Substitutions in a minibinder against a Bradyrhizobium CsgD family regulator

The surface covered by the binder consisted of two short loops and the adjoining helices of a DNA-binding CsgD family transcriptional regulator from Bradyrhizobium. It mixed charged and polar side chains with a few hydrophobic ones, and the 91-residue minibinder met it mainly with its second and third helices. All structures described here, and all gains, losses and neutral effects, were computational estimates rather than measurements.

Target sequence, possibly one domain of the protein: MSDVDERVVVLSQREVECLRWVENGKSSWAIGVILNVSDNTVNFHIKNAMRKLDASTRTQAVVKARRLSLI

Starting binder: SSEEIRREVEELFDKMEDLLEKIKQLLEEGSEKHVKELDKLFDKVWDLMDKARREHAKIDDDEEKAEFAAKMARLEKLFDRLFRYFIRMLR

Predicted structure:
């Protein structure tokens, strides 16, 4: 049992990087070029971040991540 | 085939242009009035941009590939500006 808030969200370094570029309007393809990974890998990180944030869109994920100071 | 790929890319471009024009109109009316619709439209354009890049990667002709890449870059740059405007309003 953890004494910390069960709703605490932790994003991986890659998830943070991907969301920062999403905030700048970059597609998964463009992020893949920037980070030197495939766009499928980028989409994996974005979907995981969205799941952790309970966000149904990329916009919601970015807004929630900013409000929680995760990006 | 080459012709099928070209047509698919052009159809994706047309869809992107239509959605970006609608996004522009809604932003001009006031982002705060259309947050849920804009949210959905931006996500749709994101998916279209990714699909267009995947189809574009299949083009073999160098000159044709470069012409489509230039148009994609212009659409992506417009998207980038519209989205950054929208997201700044939400923060």
């Amino acid at each position: 049992m953890s004494d910390v808030d069960e709703r605490v969200v932790v994003l991986s370094q890659r998830e943070v990087e991907c969301l920062r570029w999403v905030e700048n309007g970059k597609s998964s393809w463009a992020i893949g070029v920037i980070l030197n990974v495939s766009d499928n890998t980028v989409n994996f990180h974005i979907k995981n971040a969205m799941r952790k944030l309970d966000a149904s869109t990329r916009t919601q994920a970015v807004v929630k991540a900013r409000r929680l100071s995760l990006i | 085939s080459s012709e099928e790929i070209r047509r698919e890319v052009e159809e994706l471009f047309d869809k992107m242009e239509d959605l970006l024009e609608k996004i522009k109109q809604l932003l001009e009316e006031g982002s705060e009035k259309h947050v849920k619709e804009l949210d959905k439209l931006f996500d749709k354009v994101w998916d279209l941009m990714d699909k267009a890049r995947r189809e574009h990667a299949k083009i073999d002709d160098d000159e044709e590939k470069a012409e489509f890449a230039a148009k994609m870059a212009r659409l992506e740059k417009l998207f980038d500006r519209l989205f950054r405007y929208f997201i700044r309003m939400l923060r």

Each variant carried one substitution in the binder and was compared with the current lead, initially the starting design.

1. For the R54E variant, predicted binding persisted essentially unchanged. Arg54, on helix 2, had formed a salt bridge with the target's Asp39, whereas glutamate found no lasting partner. Binder Trp46 and Asp50 also lost some packing against the target. The salt bridge appeared dispensable, and the lead was kept.

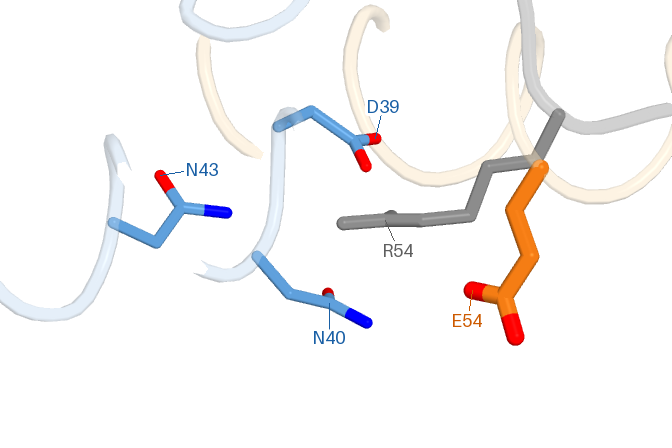
The R54E site near target Asp39, Asn40 and Asn43, with the old side chain in gray, the new one in orange and target residues in blue. These views use one predicted model apiece and draw its polar contacts as dashes; the text follows the consensus of the predictions, so the two can differ.

2. The D50E variant was predicted to perform worse than the current lead. Asp50, on helix 2, had hydrogen-bonded to target Ser28 and to the backbone of Ser28 and Trp29. The longer glutamate kept a bond to Ser28 and reached target Asn43 and Arg58, but gave up the backbone bonds. A short carboxylate probably suited this site because it could sit right against the main chain.

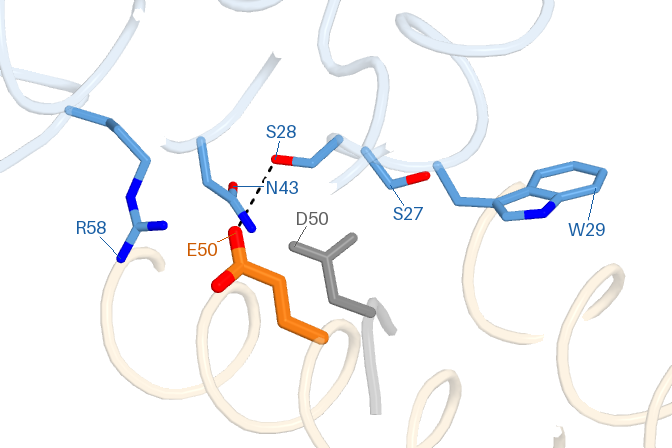
D50E, shown with target Ser28, Trp29, Asn43 and Arg58.

3. Swapped into the current lead, F83I severely impaired modelled binding. Phe83, on helix 3, had rested against target Glu23 and Gly25. Isoleucine touched Gly25 and Thr59 instead, and binder Ile87 picked up the Glu23 contact. Glycine leaves the backbone exposed, and a flat ring probably covered it better than a branched side chain could.

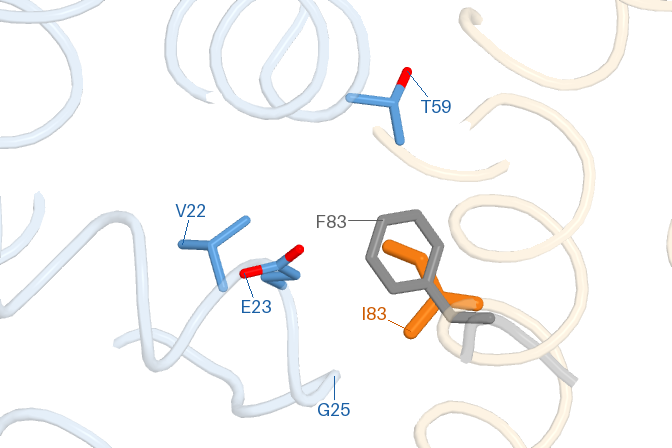
F83I beside target Val22, Glu23, Gly25 and Thr59.

4. With R53K, predicted binding deteriorated sharply. Arginine and lysine at this helix 2 position both lay against target Trp29, and both carry a positive charge. Elsewhere, the salt bridge from binder Asp80 to target Lys26 disappeared. The local contacts did not explain so large a drop.

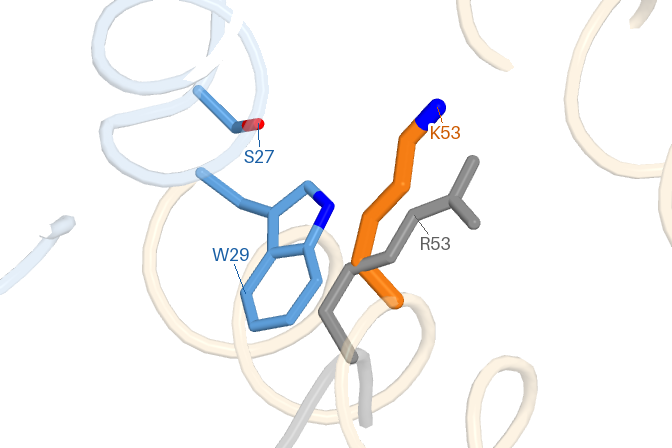
R53K with target Ser27 and Trp29.

5. The D39M substitution decreased the binder's predicted affinity. The binder's Asp39, on helix 2, had hydrogen-bonded to target Thr57 and Gln60, while methionine offered only a nonpolar contact with Thr59. The salt bridge from binder Arg91 to target Glu23 was also lost. These hydroxyl and amide groups on the target seemed to prefer a polar partner.

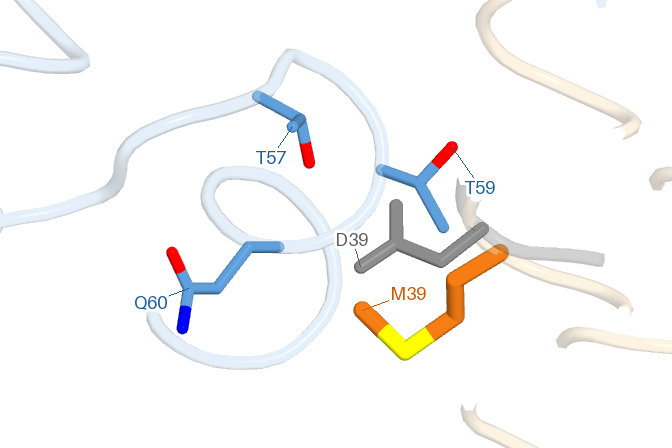
D39M near target Thr57, Thr59 and Gln60.

6. Set against the current lead, the F86I variant was inferior in computed binding. Phe86, on helix 3, had leaned on target Thr59, but isoleucine made no persistent contact with the target. Binder Phe79 also lost touch with target Gly25, and the bonds of binder Asp50 rearranged. Isoleucine probably lacked the reach of the ring.

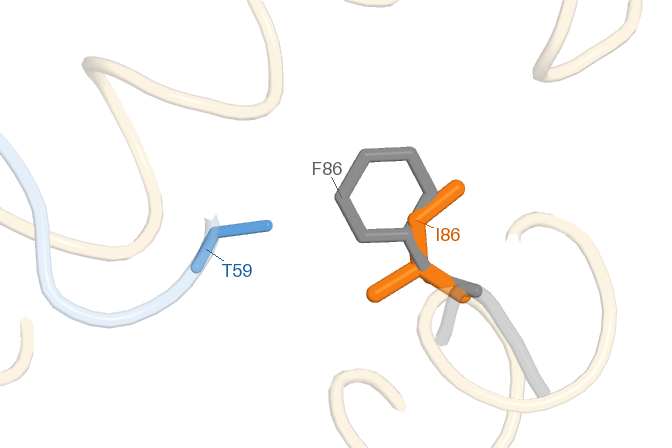
F86I opposite target Thr59.

7. The E76Q variant came out as a greatly impaired binder in the prediction. Glu76, on helix 3, had only grazed target Ser27, whereas glutamine hydrogen-bonded to Ser27 and to the backbone of Gly25. The added bonds did not account for the result. Losing a negative charge near target Lys26 may have contributed, though no salt bridge had been seen from this position.

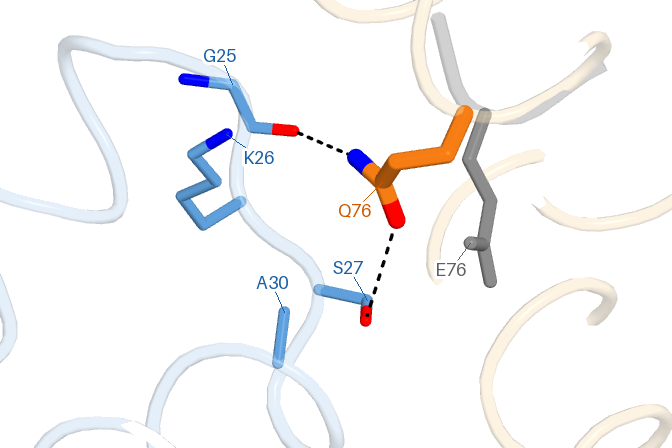
E76Q with target Gly25, Lys26, Ser27 and Ala30.

8. Against the target, the F83H variant was predicted to do worse than the current lead. Histidine hydrogen-bonded to target Thr59 but gave up the packing of Phe83 against Glu23 and Gly25. Binder Asp80 and Arg84 also lost their contacts with target Lys26 and Asn24. Together with F83I, this suggested that the site favored a ring that was both flat and nonpolar.

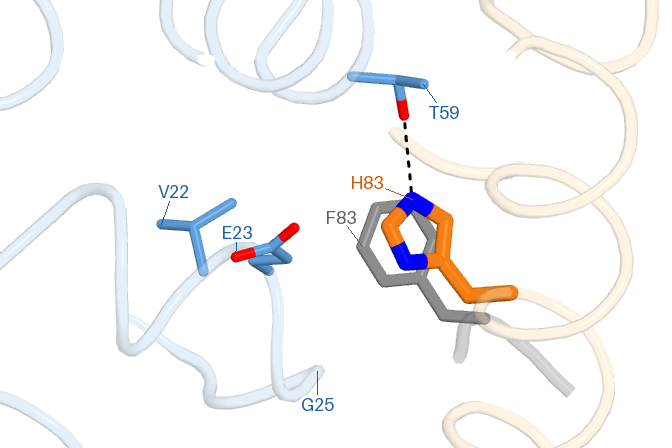
F83H alongside target Val22, Glu23, Gly25 and Thr59.

9. Introducing F86Y left modelled binding about where it was. Tyrosine preserved the contact with target Thr59 that isoleucine had lost, consistent with a need for an aromatic ring's reach. Further away, binder Asp39 exchanged its hydrogen bonds to target Thr57 and Gln60 for contact with Thr59, so those bonds were evidently not essential in every setting. Phe86 stayed in the lead.

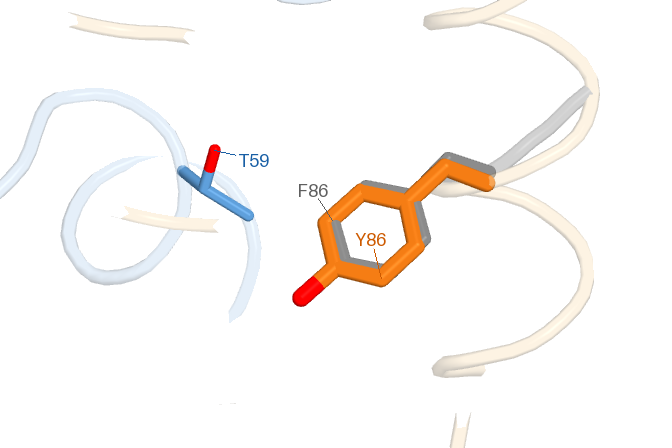
F86Y and target Thr59.

10. For the W46I variant, expected binding fell steeply. Trp46, on helix 2, had nestled among target Val22, Ser27 and Arg58 and hydrogen-bonded to the backbone of Lys26. With isoleucine, the complex could not be modelled reliably, so no new contacts could be assigned. A branched aliphatic side chain was presumably a poor stand-in for a broad ring here.

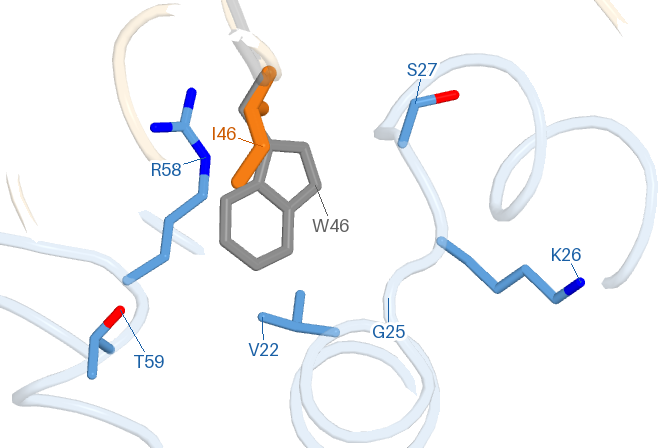
The W46I variant laid onto the earlier design's pose, with target Val22, Gly25, Lys26, Ser27, Arg58 and Thr59.

11. Within the binder, R84M lowered predicted affinity for the target. Arg84, on helix 3, had lain along target Asn24, while methionine merely brushed Glu23. Arginine's long chain and polar tip may have suited this polar edge better than a hydrophobic side chain did.

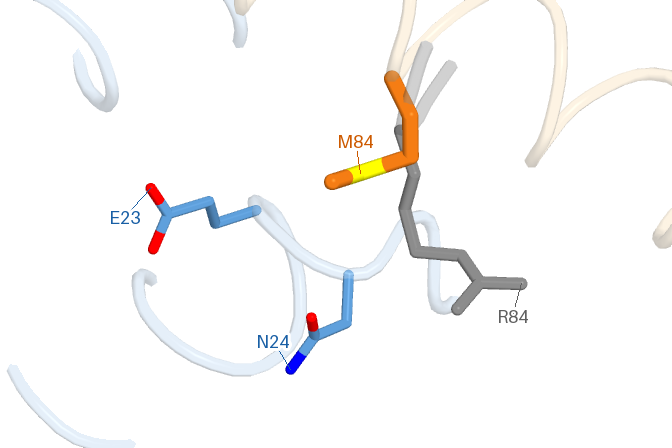
R84M next to target Glu23 and Asn24.

12. The E76D variant proved inferior to the current lead in the calculations. Aspartate turned the glancing contact of Glu76 with target Ser27 into a hydrogen bond. Because the charge was retained, charge alone could not explain the preference for glutamate. Both replacements at this position had added hydrogen bonds and fared worse, for reasons the contacts did not reveal.

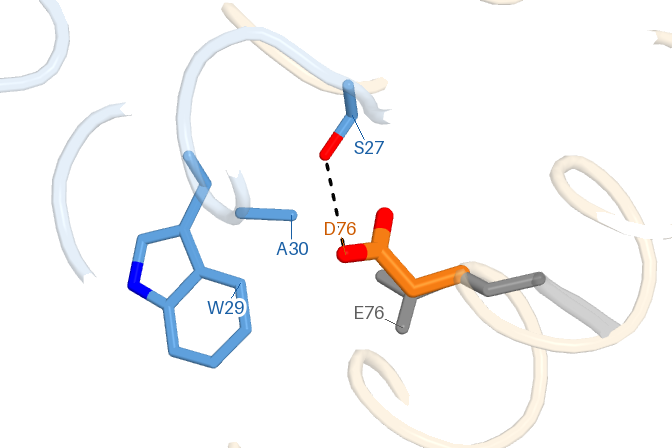
E76D with target Ser27, Trp29 and Ala30.

13. The prediction for D43F was a badly impaired binder. Asp43, on helix 2, had touched target Thr57 and held Arg58 through both a salt bridge and a backbone hydrogen bond. The phenylalanine variant yielded no trustworthy binding arrangement. A bulky nonpolar ring can make neither bond, and it may also have crowded the target's loop.

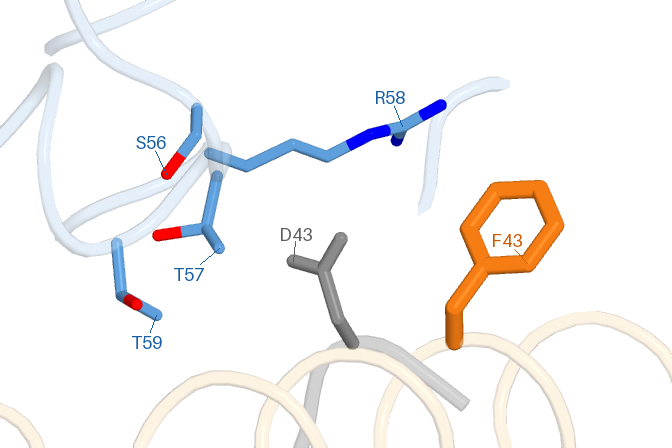
D43F near target Ser56, Thr57, Arg58 and Thr59.

14. The D80E variant was predicted to perform better than the current lead. Asp80, on helix 3, had formed a salt bridge with target Lys26. Glutamate kept that bridge and also settled against Gly25 and Lys26. Its extra methylene apparently added contact surface without sacrificing the charge pair. This variant became the current lead.

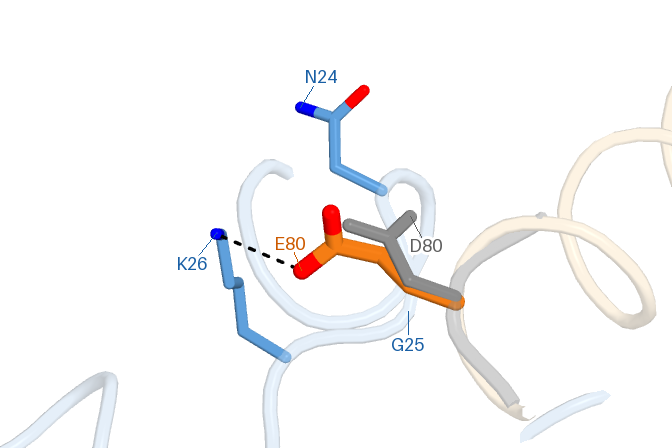
D80E beside target Asn24, Gly25 and Lys26.

15. Swapped into the new lead, W46F boosted modelled binding. In that lead, Trp46 had contacted target Val22, Gly25 and Arg58 and bonded to the Lys26 backbone. Phenylalanine lost the hydrogen bond but extended the packing to Lys26 and Ser27. Binder Asp50 gained bonds to target Ser27 and the Trp29 backbone, and binder Ile87 regained contact with target Val62. The smaller ring may have let the surfaces seat more snugly while keeping the flat face that isoleucine lacked. W46F was carried forward together with D80E.

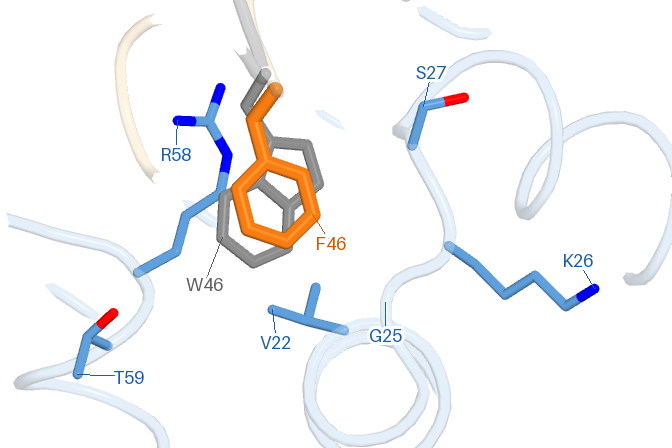
W46F among target Val22, Gly25, Lys26, Ser27, Arg58 and Thr59.

16. With R53N, predicted binding held roughly steady. Asparagine lay against target Trp29 as arginine had, and binder Ala57 now touched that ring too. A positive charge was therefore not required in this lead. Arginine and asparagine both end in planar groups that can lie on an indole, which might explain why lysine had fared differently, although it was tried in an earlier lead. Arg53 was retained.

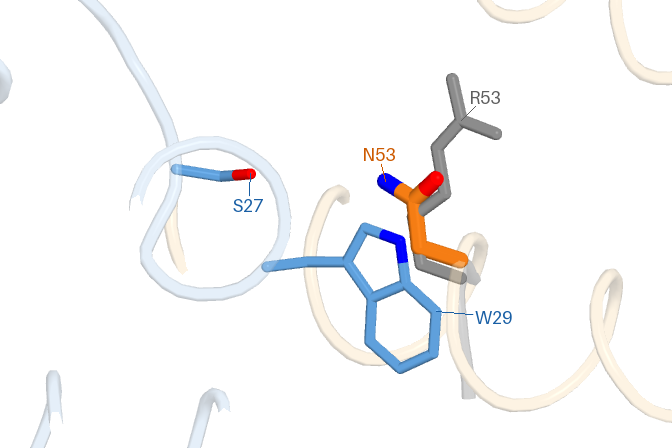
R53N with target Ser27 and Trp29.

17. The M49L substitution made no appreciable difference to predicted affinity. Methionine and leucine at this helix 2 position both rested against target Ser27. Either medium-sized hydrophobic side chain seemed able to supply this modest contact, and the lead was unchanged.

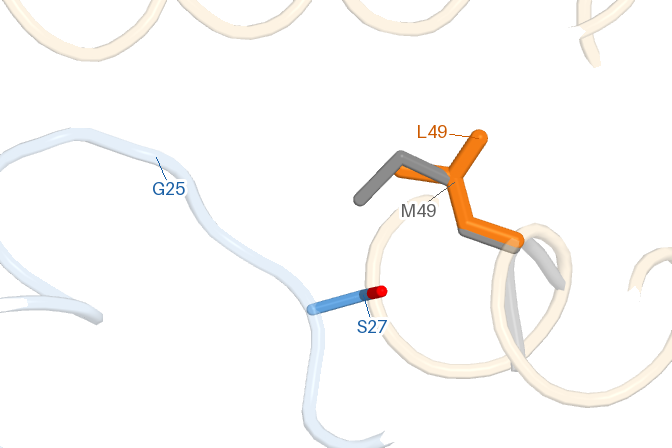
M49L near target Gly25 and Ser27.

18. Compared with the current lead, the F46S variant showed weaker computed binding. Serine hydrogen-bonded to target Arg58 but lost the ring's packing against Val22, the Gly25 to Ser27 loop and Arg58. Binder Asp43 and Asp47 also lost their salt bridges to Arg58. Besides filling space, the ring may have held that arginine in position for its acidic partners. Phe46 was retained.

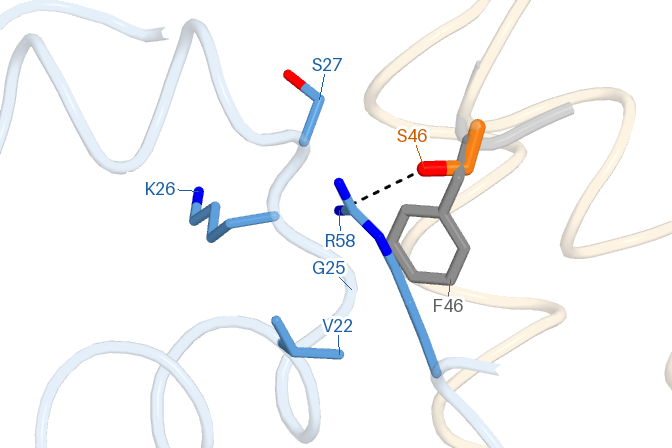
F46S with target Val22, Gly25, Lys26, Ser27 and Arg58.

19. R54E, now made in the lead carrying D80E and W46F, gave a binder predicted to be equivalent. As before, the salt bridge to the target's Asp39 vanished and glutamate formed no stable contact in its place. Tolerance of a charge reversal in both backgrounds suggested that this pairing contributed little. The substitution was not adopted.

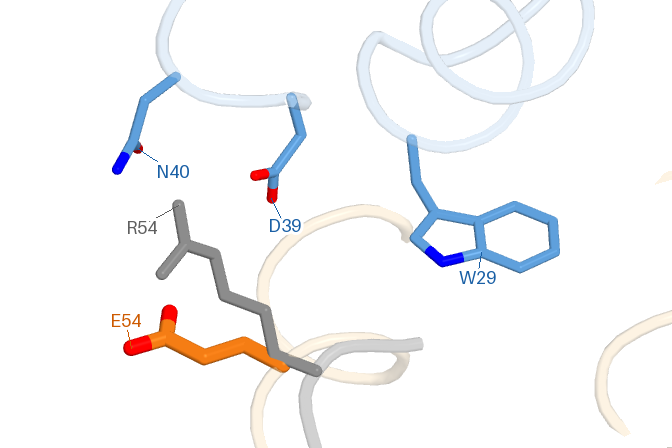
R54E near target Trp29, Asp39 and Asn40.

The best design overall carried D80E and W46F. It was predicted to bind far better than the starting design, and its interface was modelled with confidence.

Final binder: SSEEIRREVEELFDKMEDLLEKIKQLLEEGSEKHVKELDKLFDKVFDLMDKARREHAKIDDDEEKAEFAAKMARLEKLFERLFRYFIRMLR

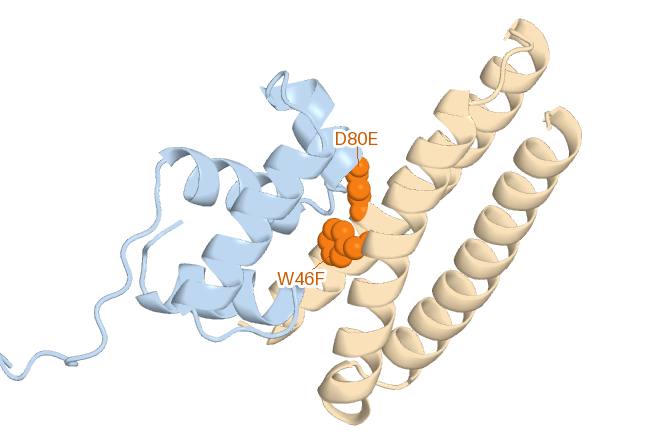
The whole final complex, with the target in pale blue, the binder in pale orange and the side chains that differ from the start as orange spheres.

The predictions favored a binder that covered the target's Gly25 to Ser27 loop with aromatic rings and met the nearby basic residues with acids. On helix 2, position 46 did best as phenylalanine, lying between that loop, Val22 and Arg58. On helix 3, phenylalanine at 83 covered target Glu23 and Gly25, and either phenylalanine or tyrosine at 86 reached target Thr59. Binder Phe79, Ile87 and Leu90 extended this nonpolar face to target Gly25, Val62 and Val63, but were not varied.

Among the acids, the preferred length depended on the site. The models favored aspartate at binder position 50, against the target's Ser28 and Trp29 backbone, and the longer glutamate at 80, along target Lys26. Binder Asp43 and the untested Asp47 paired with target Arg58, while binder Asp39 faced target Thr57 and Gln60. Glu76 and Arg84 were also best left in place. There was more freedom at binder positions 49, 53 and 54, which accepted leucine, asparagine and glutamate respectively.

The predictions disfavored branched or polar replacements for the rings at 46 and 83, isoleucine at 86, lysine at 53, and hydrophobic side chains at 39, 43 and 84. A new hydrogen bond was not in itself a sign of improvement: several variants gained one and lost predicted affinity, whereas both retained substitutions broadened the packing against the target's Gly25 to Ser27 loop.